Biochemist: The target is pseudaminic acid cytidylyltransferase from Campylobacter, with this sequence: MRSICVIPARGGSKRIPHKNIVDFFGKPLISYAIQTAKKAEIFDEIIVSTDDEDIANISIKYGANVPNLRPKELSDDFTSSDEVEDFVVKEFIKQGQYFDISCQLYATAVLLKPQFLKLGYKALLNDKNLQYSLGVCEFPSTIFRSFELIDDKCKMFYPNHYLTRSQDLPKAYFDAGQFCFRRLNIPREINVFDKCTKAIILPRELVCDIDTMQDLEFAKKLYAISIKDKND

The starting binder is this nanobody: QVQLVESGGGVVQPGRSLRLSCAASGFIFKYSDMGWYRQAPGKQRELVASIEFVDGKTNYADSVKGRFTISRDNSKNTMYLQMNSLKPEDTAVYYCAKILSTPGKKKLYWGQGTQVTVSS

Here is the predicted structure of the unmutated complex.
């Protein structure tokens, strides 16, 4: 079994300028994902895919491989992480290198521990009928009593559950925005949120999907707490 | 756009000191390897000193070891070169550089340079 980790990390970001390399406790943000992937000891290649020279240089310094800068036509706002993964894998195939399993790892996964990557990898090793394993997190409250706001007024998504007790409703989970393992060399299932996928449940305190400055500040608070609690 | 602006050059007598500064903008300074290069008349541009961002590791040309000190202040986006015990052989244009090591190549971004002249 040969495995590849792909960390998409384009240079353009509008909400957090240079997001993937902003300072996070004295190191660039992407360094944490790279180091976690290295510490998991499950990857034959750890690739940062970027169009940005500074991200490439930093990624190499922290032990990732950057074989080529990503072409500009694969670096715009509409390029999916799946397209990035496919490009990276195809470039290795051109050089006669093949992989059985890939992992898309978020450049912003600063709280992720190596053991969860190991669990995601093992899930695909242990069950050949699975195509994916996905890091997920439990919603803190039921989604079946949730509502949207229209002009600051509530509108339930599921009005028939207004009187349903939360304990009588099933638990719900969301994509934690950390990692997704995929079995290569079989047709891609389009819907990842289905029976082809094994969920790897992440502790709530280890999950923060960093998109805004508020997310970044929240991630800093969670990280600071996690290093204080490491006295066990 | 990478911008590197050197200052602090001048004419000094042998044995004296100068401090060069390089003000940096247009990139994330604290996560960049930086260096000082020099080019003496009729010679190739050569590395004088470099400083890596990861651990602050410094490297010096043999001709300047013990006399020159490279440093950086990440809060001011500024790199320095303290040049002590200057010799006539140190006469050169000194260039601030941002140093990138990407796959298959090294790339350098240059400042405009500042003249240092050591003469009696």
């Amino acid at each position: 079994m040969r495995s590849i980790c792909v960390i998409p990390a384009r240079g353009g970001s509008k909400r957090i300028p240079h997001k993937n390399i902003v300072d996070f406790f004295g190191k660039p943000l992407i360094s944490y994902a790279i180091q976690t992937a290295k510490k998991a000891e499950i990857f034959d290649e750890i690739i940062v895919s970027t169009d940005d020279e500074d991200i490439a240089n930093i990624s190499i310094k922290y032990g990732a491989n950057v074989p080529n800068l990503r072409p500009k036509e694969l670096s715009d706002d509409f390029t999916s992480s799946d397209e990035v993964e496919d490009f990276v894998v195809k470039e290795f195939i051109k050089q006669g290198q093949y992989f059985d399993i890939s992992c898309q790892l978020y450049a912003t996964a600063v709280l992720l521990k190596p053991q969860f990557l190991k669990l995601g990898y093992k899930a695909l090793l242990n069950d050949k009928n699975l195509q994916y394993s996905l890091g997920v997190c439990e919603f803190p409250s039921t989604i079946f009593r949730s509502f949207e706001l229209i002009d600051d007024k509530c509108k339930m998504f599921y009005p028939n559950h207004y009187l349903t007790r939360s304990q009588d409703l099933p638990k719900a989970y969301f994509d934690a925005g950390q990692f997704c393992f995929r079995r290569l060399n079989i047709p891609r299932e389009i819907n990842v949120f289905d029976k082809c996928t094994k969920a790897i449940i992440l502790p709530r305190e280890l999950v923060c999907d960093i998109d805004t400055m508020q997310d970044l500040e929240f991630a800093k608070k969670l990280y600071a707490i996690s290093i204080k609690d490491k006295n066990d | 756009q990478v911008q590197l602006v050197e200052s602090g050059g001048g004419v000094v007598q042998p044995g004296r000191s100068l401090r060069l500064s390089c003000a940096a903008s247009g990139f994330i300074f604290k996560y960049s390897d930086m260096g000082w290069y020099r080019q003496a008349p009729g010679k190739q541009r050569e590395l004088v000193a470099s400083i890596e961002f990861v651990d602050g590791k410094t490297n010096y040309a043999d001709s300047v070891k013990g006399r020159f000190t490279i440093s950086r202040d990440n809060s001011k986006n500024t790199m320095y070169l303290q040049m002590n015990s200057l010799k006539p052989e140190d006469t050169a244009v000194y260039y601030c550089a941002k140093i990138l090591s990407t796959p298959g190549k090294k790339k350098l971004y240059w400042g405009q340079g500042t003249q240092v002249t050591v003469s009696s």

Structural biologist: All structures and binding effects here are predictions, with no binder made or measured in a laboratory.

Biochemist: Numbering sequentially along each chain, not by an antibody scheme, what does Leu100→Phe in the binder's CDR3 do?

Structural biologist: Predicted affinity decreases sharply. Leu100 rests against the target's helical Glu53 and Asn57, and phenylalanine touches the same residues, so the contacts alone don't explain the loss. Perhaps the larger, rigid ring fits that surface poorly. The starting sequence remains the working design.

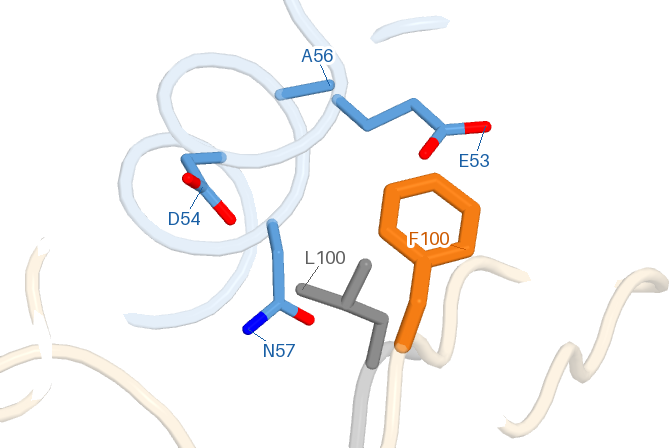
Leu100→Phe is shown with the old side chain in gray, the new one in orange, and target Glu53, Asp54, Ala56 and Asn57 in blue. Here and below, any dashes link polar atoms that lie close in one sampled model; the text follows the consensus of the predictions, so the two can differ.

Biochemist: What about Phe53→Asp in CDR2?

Structural biologist: There is a large decrease in predicted affinity. The binder's Phe53 lies against Ile58, Lys61 and Tyr62 on the target helix, whereas the aspartate variant has no reliable placement. An acid might seem a good partner for that lysine, but it probably cannot replace a ring covering largely nonpolar surface.

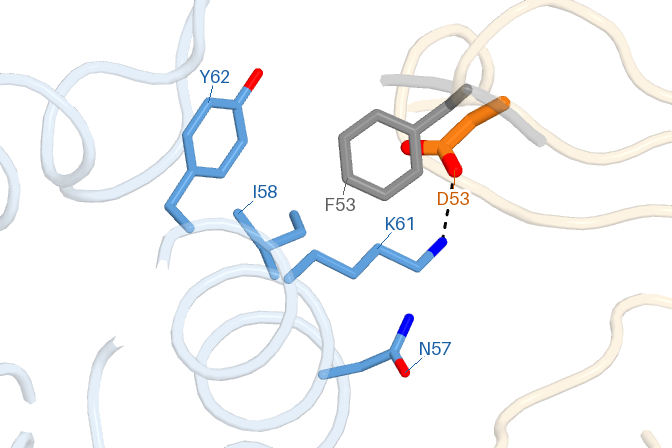
Phe53→Asp is shown with target Asn57, Ile58, Lys61 and Tyr62.

Biochemist: And Lys30→Glu + Tyr31→Glu in CDR1?

Structural biologist: Predicted affinity decreases greatly, and the binding position becomes uncertain. In the working design, Lys30 forms a salt bridge with target Asp23. Tyr31 hydrogen-bonds to that aspartate and to the backbone of target Lys27, while nestling among the target's Asp23, Lys27, Pro28 and Ile58. Glutamates could both repel the aspartate and give up that packing, though this variant doesn't separate their effects.

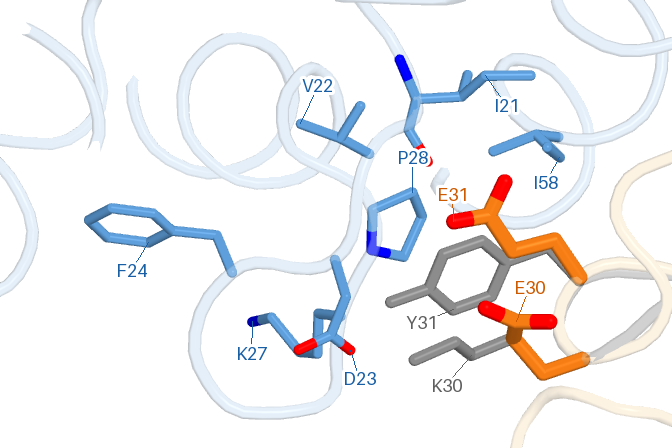
Lys30→Glu + Tyr31→Glu is laid onto the working design's pose, with target Ile21, Val22, Asp23, Phe24, Lys27, Pro28 and Ile58.

Biochemist: How does Ile28→Phe + Lys107→Phe, spanning CDR1 and CDR3, fare?

Structural biologist: It brings a steep decrease in predicted affinity. The binder's Ile28 touches target His18 and Ile21, and its Lys107 pairs with target Glu53. Where the new rings would sit is unclear. Crowding in CDR1, the missing charge in CDR3, or both could be responsible.

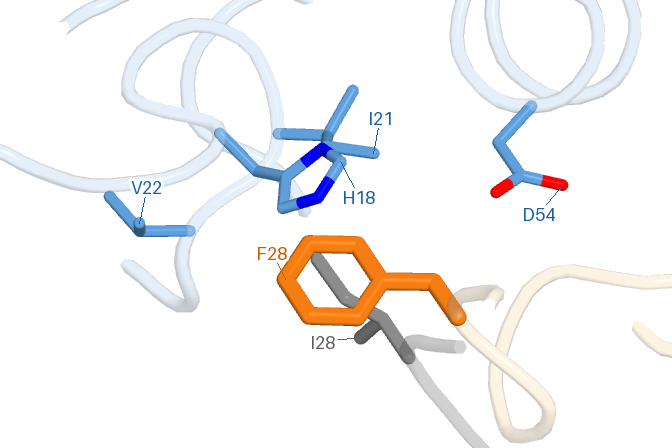
Ile28→Phe is shown with target His18, Ile21, Val22 and Asp54.

Biochemist: What happens with Tyr109→Val in CDR3?

Structural biologist: Predicted affinity decreases. Tyr109 hydrogen-bonds to target Glu53, while valine, shorter and without a hydroxyl, keeps no consistent contact. The binder's Leu100 picks up packing against target Asp54, apparently too little to compensate.

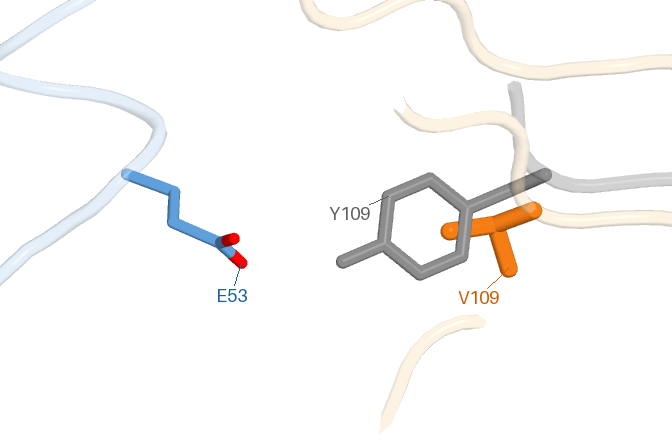
Tyr109→Val is shown with target Glu53.

Biochemist: What about Lys107→Ala in the same loop?

Structural biologist: The decrease in predicted affinity is large. Alanine cannot make the salt bridge to target Glu53, and the variant can't be placed with confidence. Since nothing else is replaced, this suggests that the lysine's reach and positive charge matter a good deal.

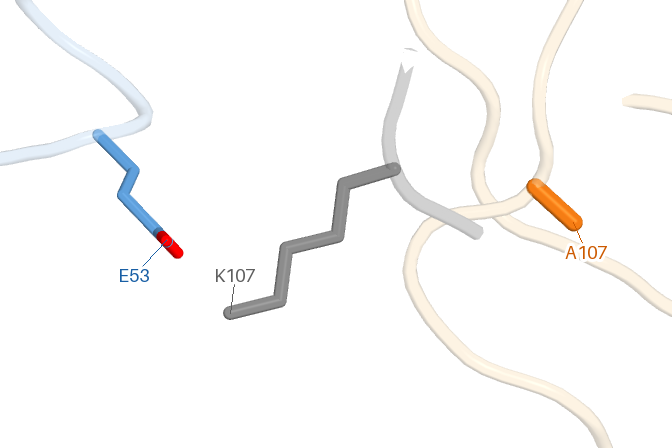
Lys107→Ala is laid onto the working design's pose beside target Glu53.

Biochemist: And Ile99→Pro, also in CDR3?

Structural biologist: Predicted affinity decreases markedly, with no dependable binding arrangement. Ile99 only grazes target Asn57, so direct contact explains little. Proline restricts the backbone and removes its amide hydrogen, which may distort the loop between the binder's Lys98, paired with target Asp54, and its Leu100.

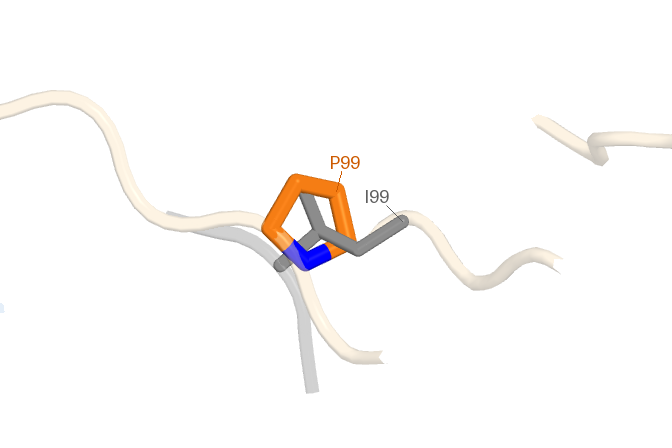
Ile99→Pro is shown with no target residue near enough to be drawn.

Biochemist: How does Tyr109→Ala compare with the working design?

Structural biologist: It decreases predicted affinity. Like valine, alanine loses the hydrogen bond to target Glu53 and finds no lasting contact. Elsewhere, binder Thr102 settles against Glu53, and binder Pro103 leaves target Ile60. The loss common to both replacements is the tyrosine's interaction, making that the likelier cause.

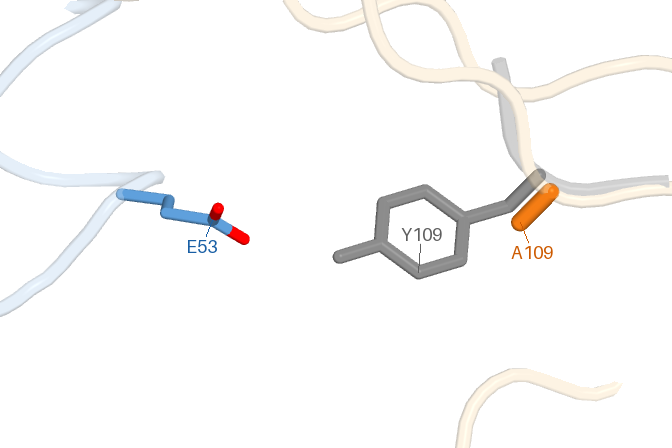
Tyr109→Ala is shown with target Glu53.

Biochemist: Back in CDR1, what does Lys30→Asp do?

Structural biologist: Predicted affinity decreases. The salt bridge to target Asp23 disappears, and the new aspartate has no stable partner, as expected for a short acid near another acid. The loss is milder than with Lys30→Glu + Tyr31→Glu, hinting that the tyrosine mattered there, although the acids at position 30 differ.

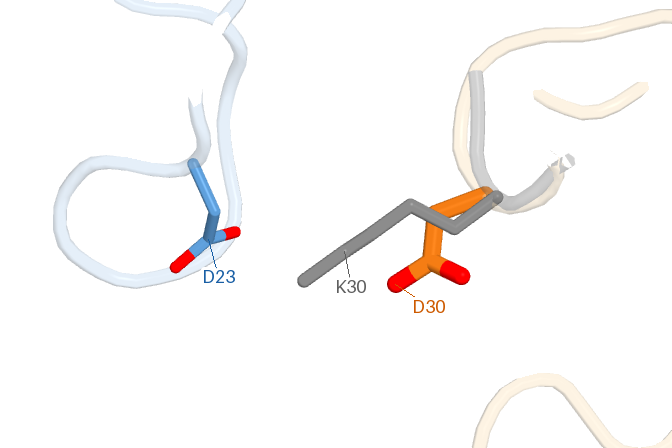
Lys30→Asp is shown with target Asp23.

Biochemist: And Ile28→Val?

Structural biologist: Predicted affinity is essentially unchanged. Isoleucine leans on target His18 and Ile21, whereas valine merely brushes Ile21, so that packing seems to contribute little. The working design is still the starting sequence.

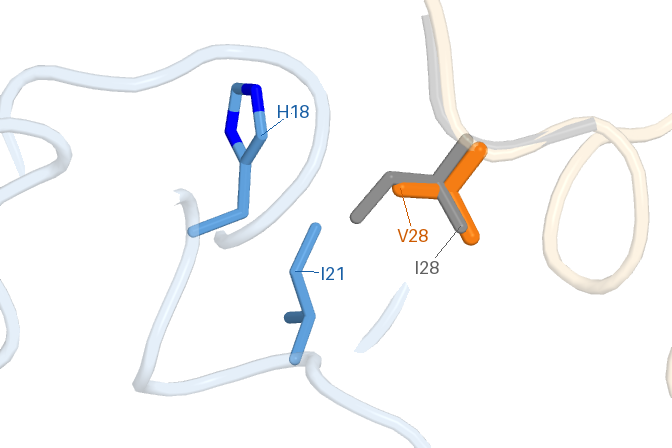
Ile28→Val is shown with target His18 and Ile21.

Biochemist: What comes of Tyr31→Ser + Pro103→Ile, in CDR1 and CDR3?

Structural biologist: A large decrease in predicted affinity, with the new contacts unresolved. Serine is probably too small to fill the tyrosine's place among target Asp23, Lys27, Pro28 and Ile58. The binder's Pro103 sits against target Ile60 and Val66 and may also hold CDR3 in shape. Either replacement could account for the loss.

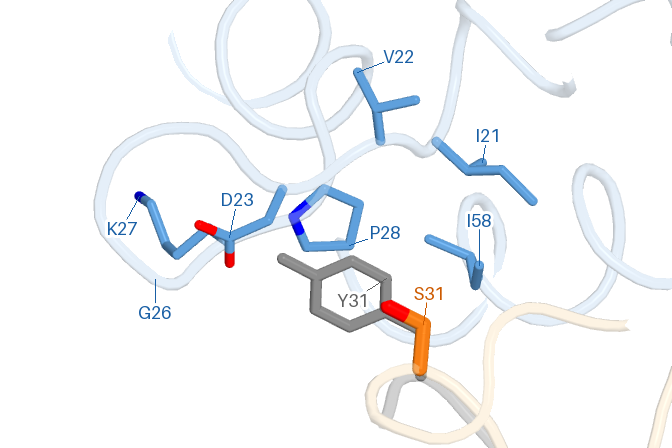
Tyr31→Ser is shown with target Ile21, Val22, Asp23, Gly26, Lys27, Pro28 and Ile58.

Biochemist: How about Phe53→Tyr + Leu100→His, in CDR2 and CDR3?

Structural biologist: Predicted affinity decreases substantially, and no convincing pose emerges. Both original residues lie along the target helix, Phe53 against its Ile58, Lys61 and Tyr62, and Leu100 against its Glu53 and Asn57. The replacements add polar groups that may be costly to bury, and they change shape too. Their separate effects are unknown.

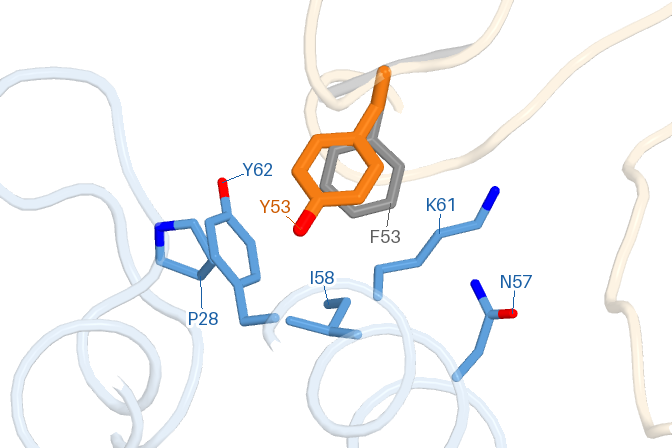
Phe53→Tyr is laid onto the working design's pose, with target Pro28, Asn57, Ile58, Lys61 and Tyr62.

Biochemist: What does Glu52→Trp + Val54→Met do in CDR2?

Structural biologist: That pair decreases predicted affinity sharply. Both positions engage target Lys61, Glu52 through a salt bridge and Val54 through packing. The variant's placement is uncertain, but removing a countercharge while adding bulk around the lysine is a plausible explanation.

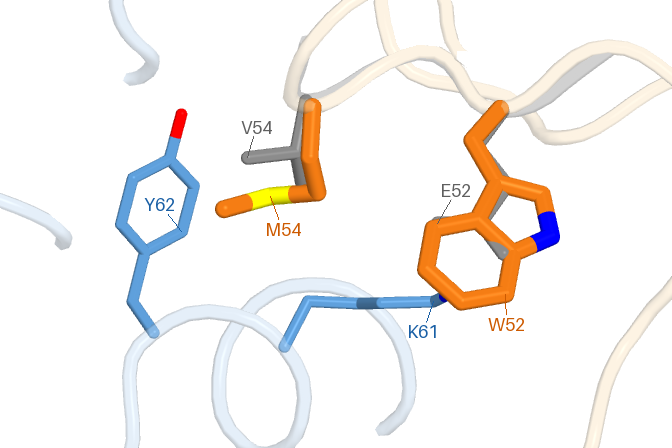
Glu52→Trp + Val54→Met is laid onto the working design's pose, with target Lys61 and Tyr62.

Biochemist: And Ile28→Pro in CDR1?

Structural biologist: Predicted affinity increases, and this variant becomes the working design. Proline keeps the contact with target Ile21 and exchanges target His18 for Asp54. Farther away, binder Pro103 trades target Ile60 for Asn68, and binder Tyr109 adds packing against target Glu53. The compact ring may steady CDR1 and subtly reseat the nanobody. Smaller size alone seems insufficient, since valine makes no real difference.

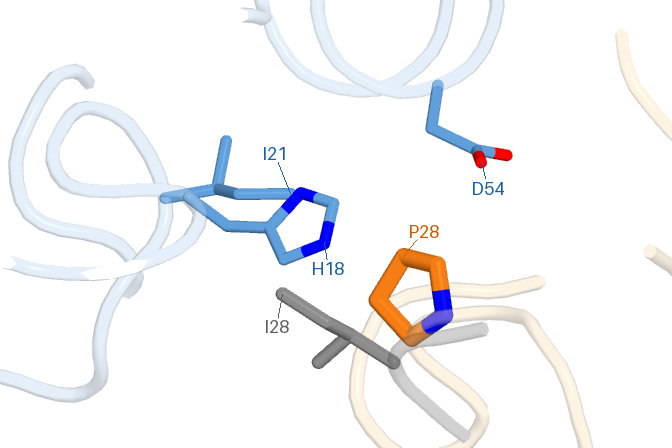
Ile28→Pro is shown with target His18, Ile21 and Asp54.

Biochemist: From that design, what about the binder's Pro28→Tyr + Leu100→Trp?

Structural biologist: Predicted affinity decreases greatly, so proline and leucine stay. The proline fits against target Ile21 and Asp54 and the leucine against target Glu53 and Asn57, but the aromatic variant has no trustworthy pose. Excess bulk would agree with the earlier variants carrying phenylalanine at these positions, though only at 100 is an aromatic replacement seen alone.

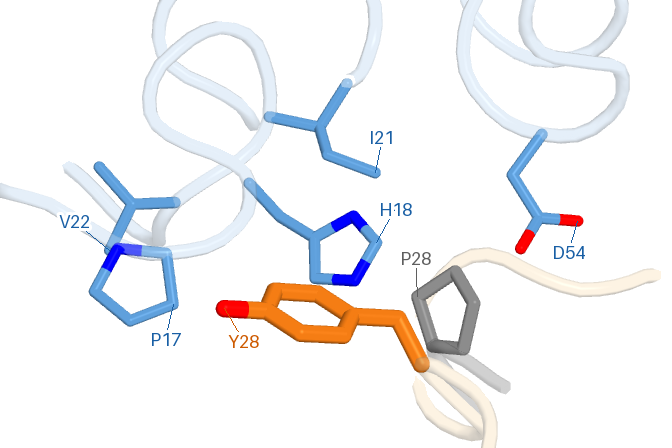
Binder Pro28→Tyr is shown with target Pro17, His18, Ile21, Val22 and Asp54.

Biochemist: What happens with Glu52→Asp in CDR2?

Structural biologist: It increases predicted affinity and joins Pro28 in the working design. Both acids form a salt bridge with target Lys61, so the contacts don't reveal why. The shorter side chain may hold the charge in a better position, or lose less freedom on binding.

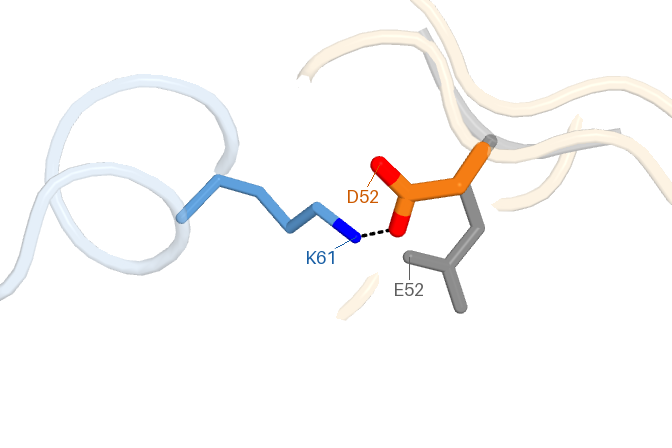
Glu52→Asp is shown with target Lys61.

Biochemist: How does Tyr31→Phe + Thr102→Leu, in CDR1 and CDR3, fare?

Structural biologist: Predicted affinity increases, and both replacements are carried forward. Phe31 gives up the tyrosine's hydrogen bonds, but keeps its packing against target Asp23, Lys27, Pro28 and Ile58 and adds Gly26. Where Thr102 only skims target Glu53, Leu102 rests against it. Binder Lys107 also gains packing on that glutamate, while binder Tyr109 loses its own. Better nonpolar coverage may outweigh the lost hydrogen bonds, but neither replacement can be credited alone.

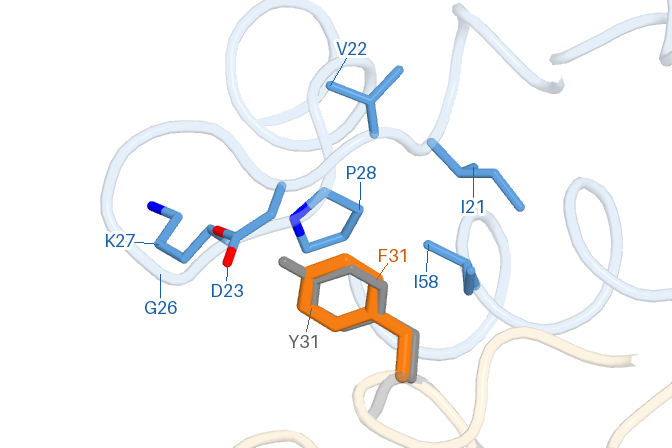
Tyr31→Phe is shown with target Ile21, Val22, Asp23, Gly26, Lys27, Pro28 and Ile58.

Biochemist: Which design ranks highest overall?

Structural biologist: The one carrying Ile28→Pro + Tyr31→Phe + Glu52→Asp + Thr102→Leu. Its predicted affinity is far above that of the start, and its interface is modelled with confidence. Its sequence is: QVQLVESGGGVVQPGRSLRLSCAASGFPFKFSDMGWYRQAPGKQRELVASIDFVDGKTNYADSVKGRFTISRDNSKNTMYLQMNSLKPEDTAVYYCAKILSLPGKKKLYWGQGTQVTVSS

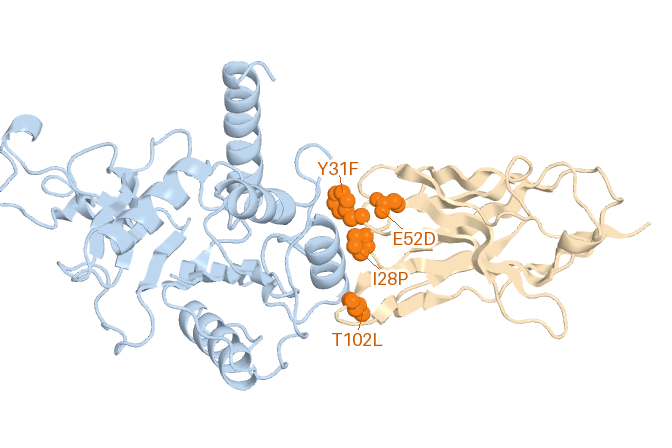
The whole final complex is shown with the target in pale blue, the binder in pale orange, and the side chains that differ from the start as orange spheres.

Biochemist: So what does this target want from a binder?

Structural biologist: The predictions favor matching charges around closely fitted nonpolar side chains. On the binder, Lys30, Lys98 and Lys107 meet the target's Asp23, Asp54 and Glu53, respectively. The binder's Asp33 and Asp52 share target Lys61, with aspartate preferred over glutamate at 52. Phenylalanines at binder positions 31 and 53 cover the surface around target Ile58, and binder Val54 lies against target Lys61 and Tyr62. Proline is the best of the residues compared at binder position 28.

In CDR3, the favored design sets Leu100 and Leu102 against the target helix, with Tyr109 hydrogen-bonding to target Glu53, the backbone of Ser101 bonding to target Asn57, and Pro103 resting on target Val66 and Pro67. The roles of Asp33, Lys98 and Ser101 rest on modelled contacts alone, since no variant replaces them.

The predictions disfavor reversing the charge at binder position 30, removing it at 107, putting aspartate at 53 or proline at 99, shrinking Tyr109, and placing an aromatic ring at 100. Bulkier residues at 28, 52 and 54 and serine at 31 also look unfavorable, although that evidence comes only from paired replacements.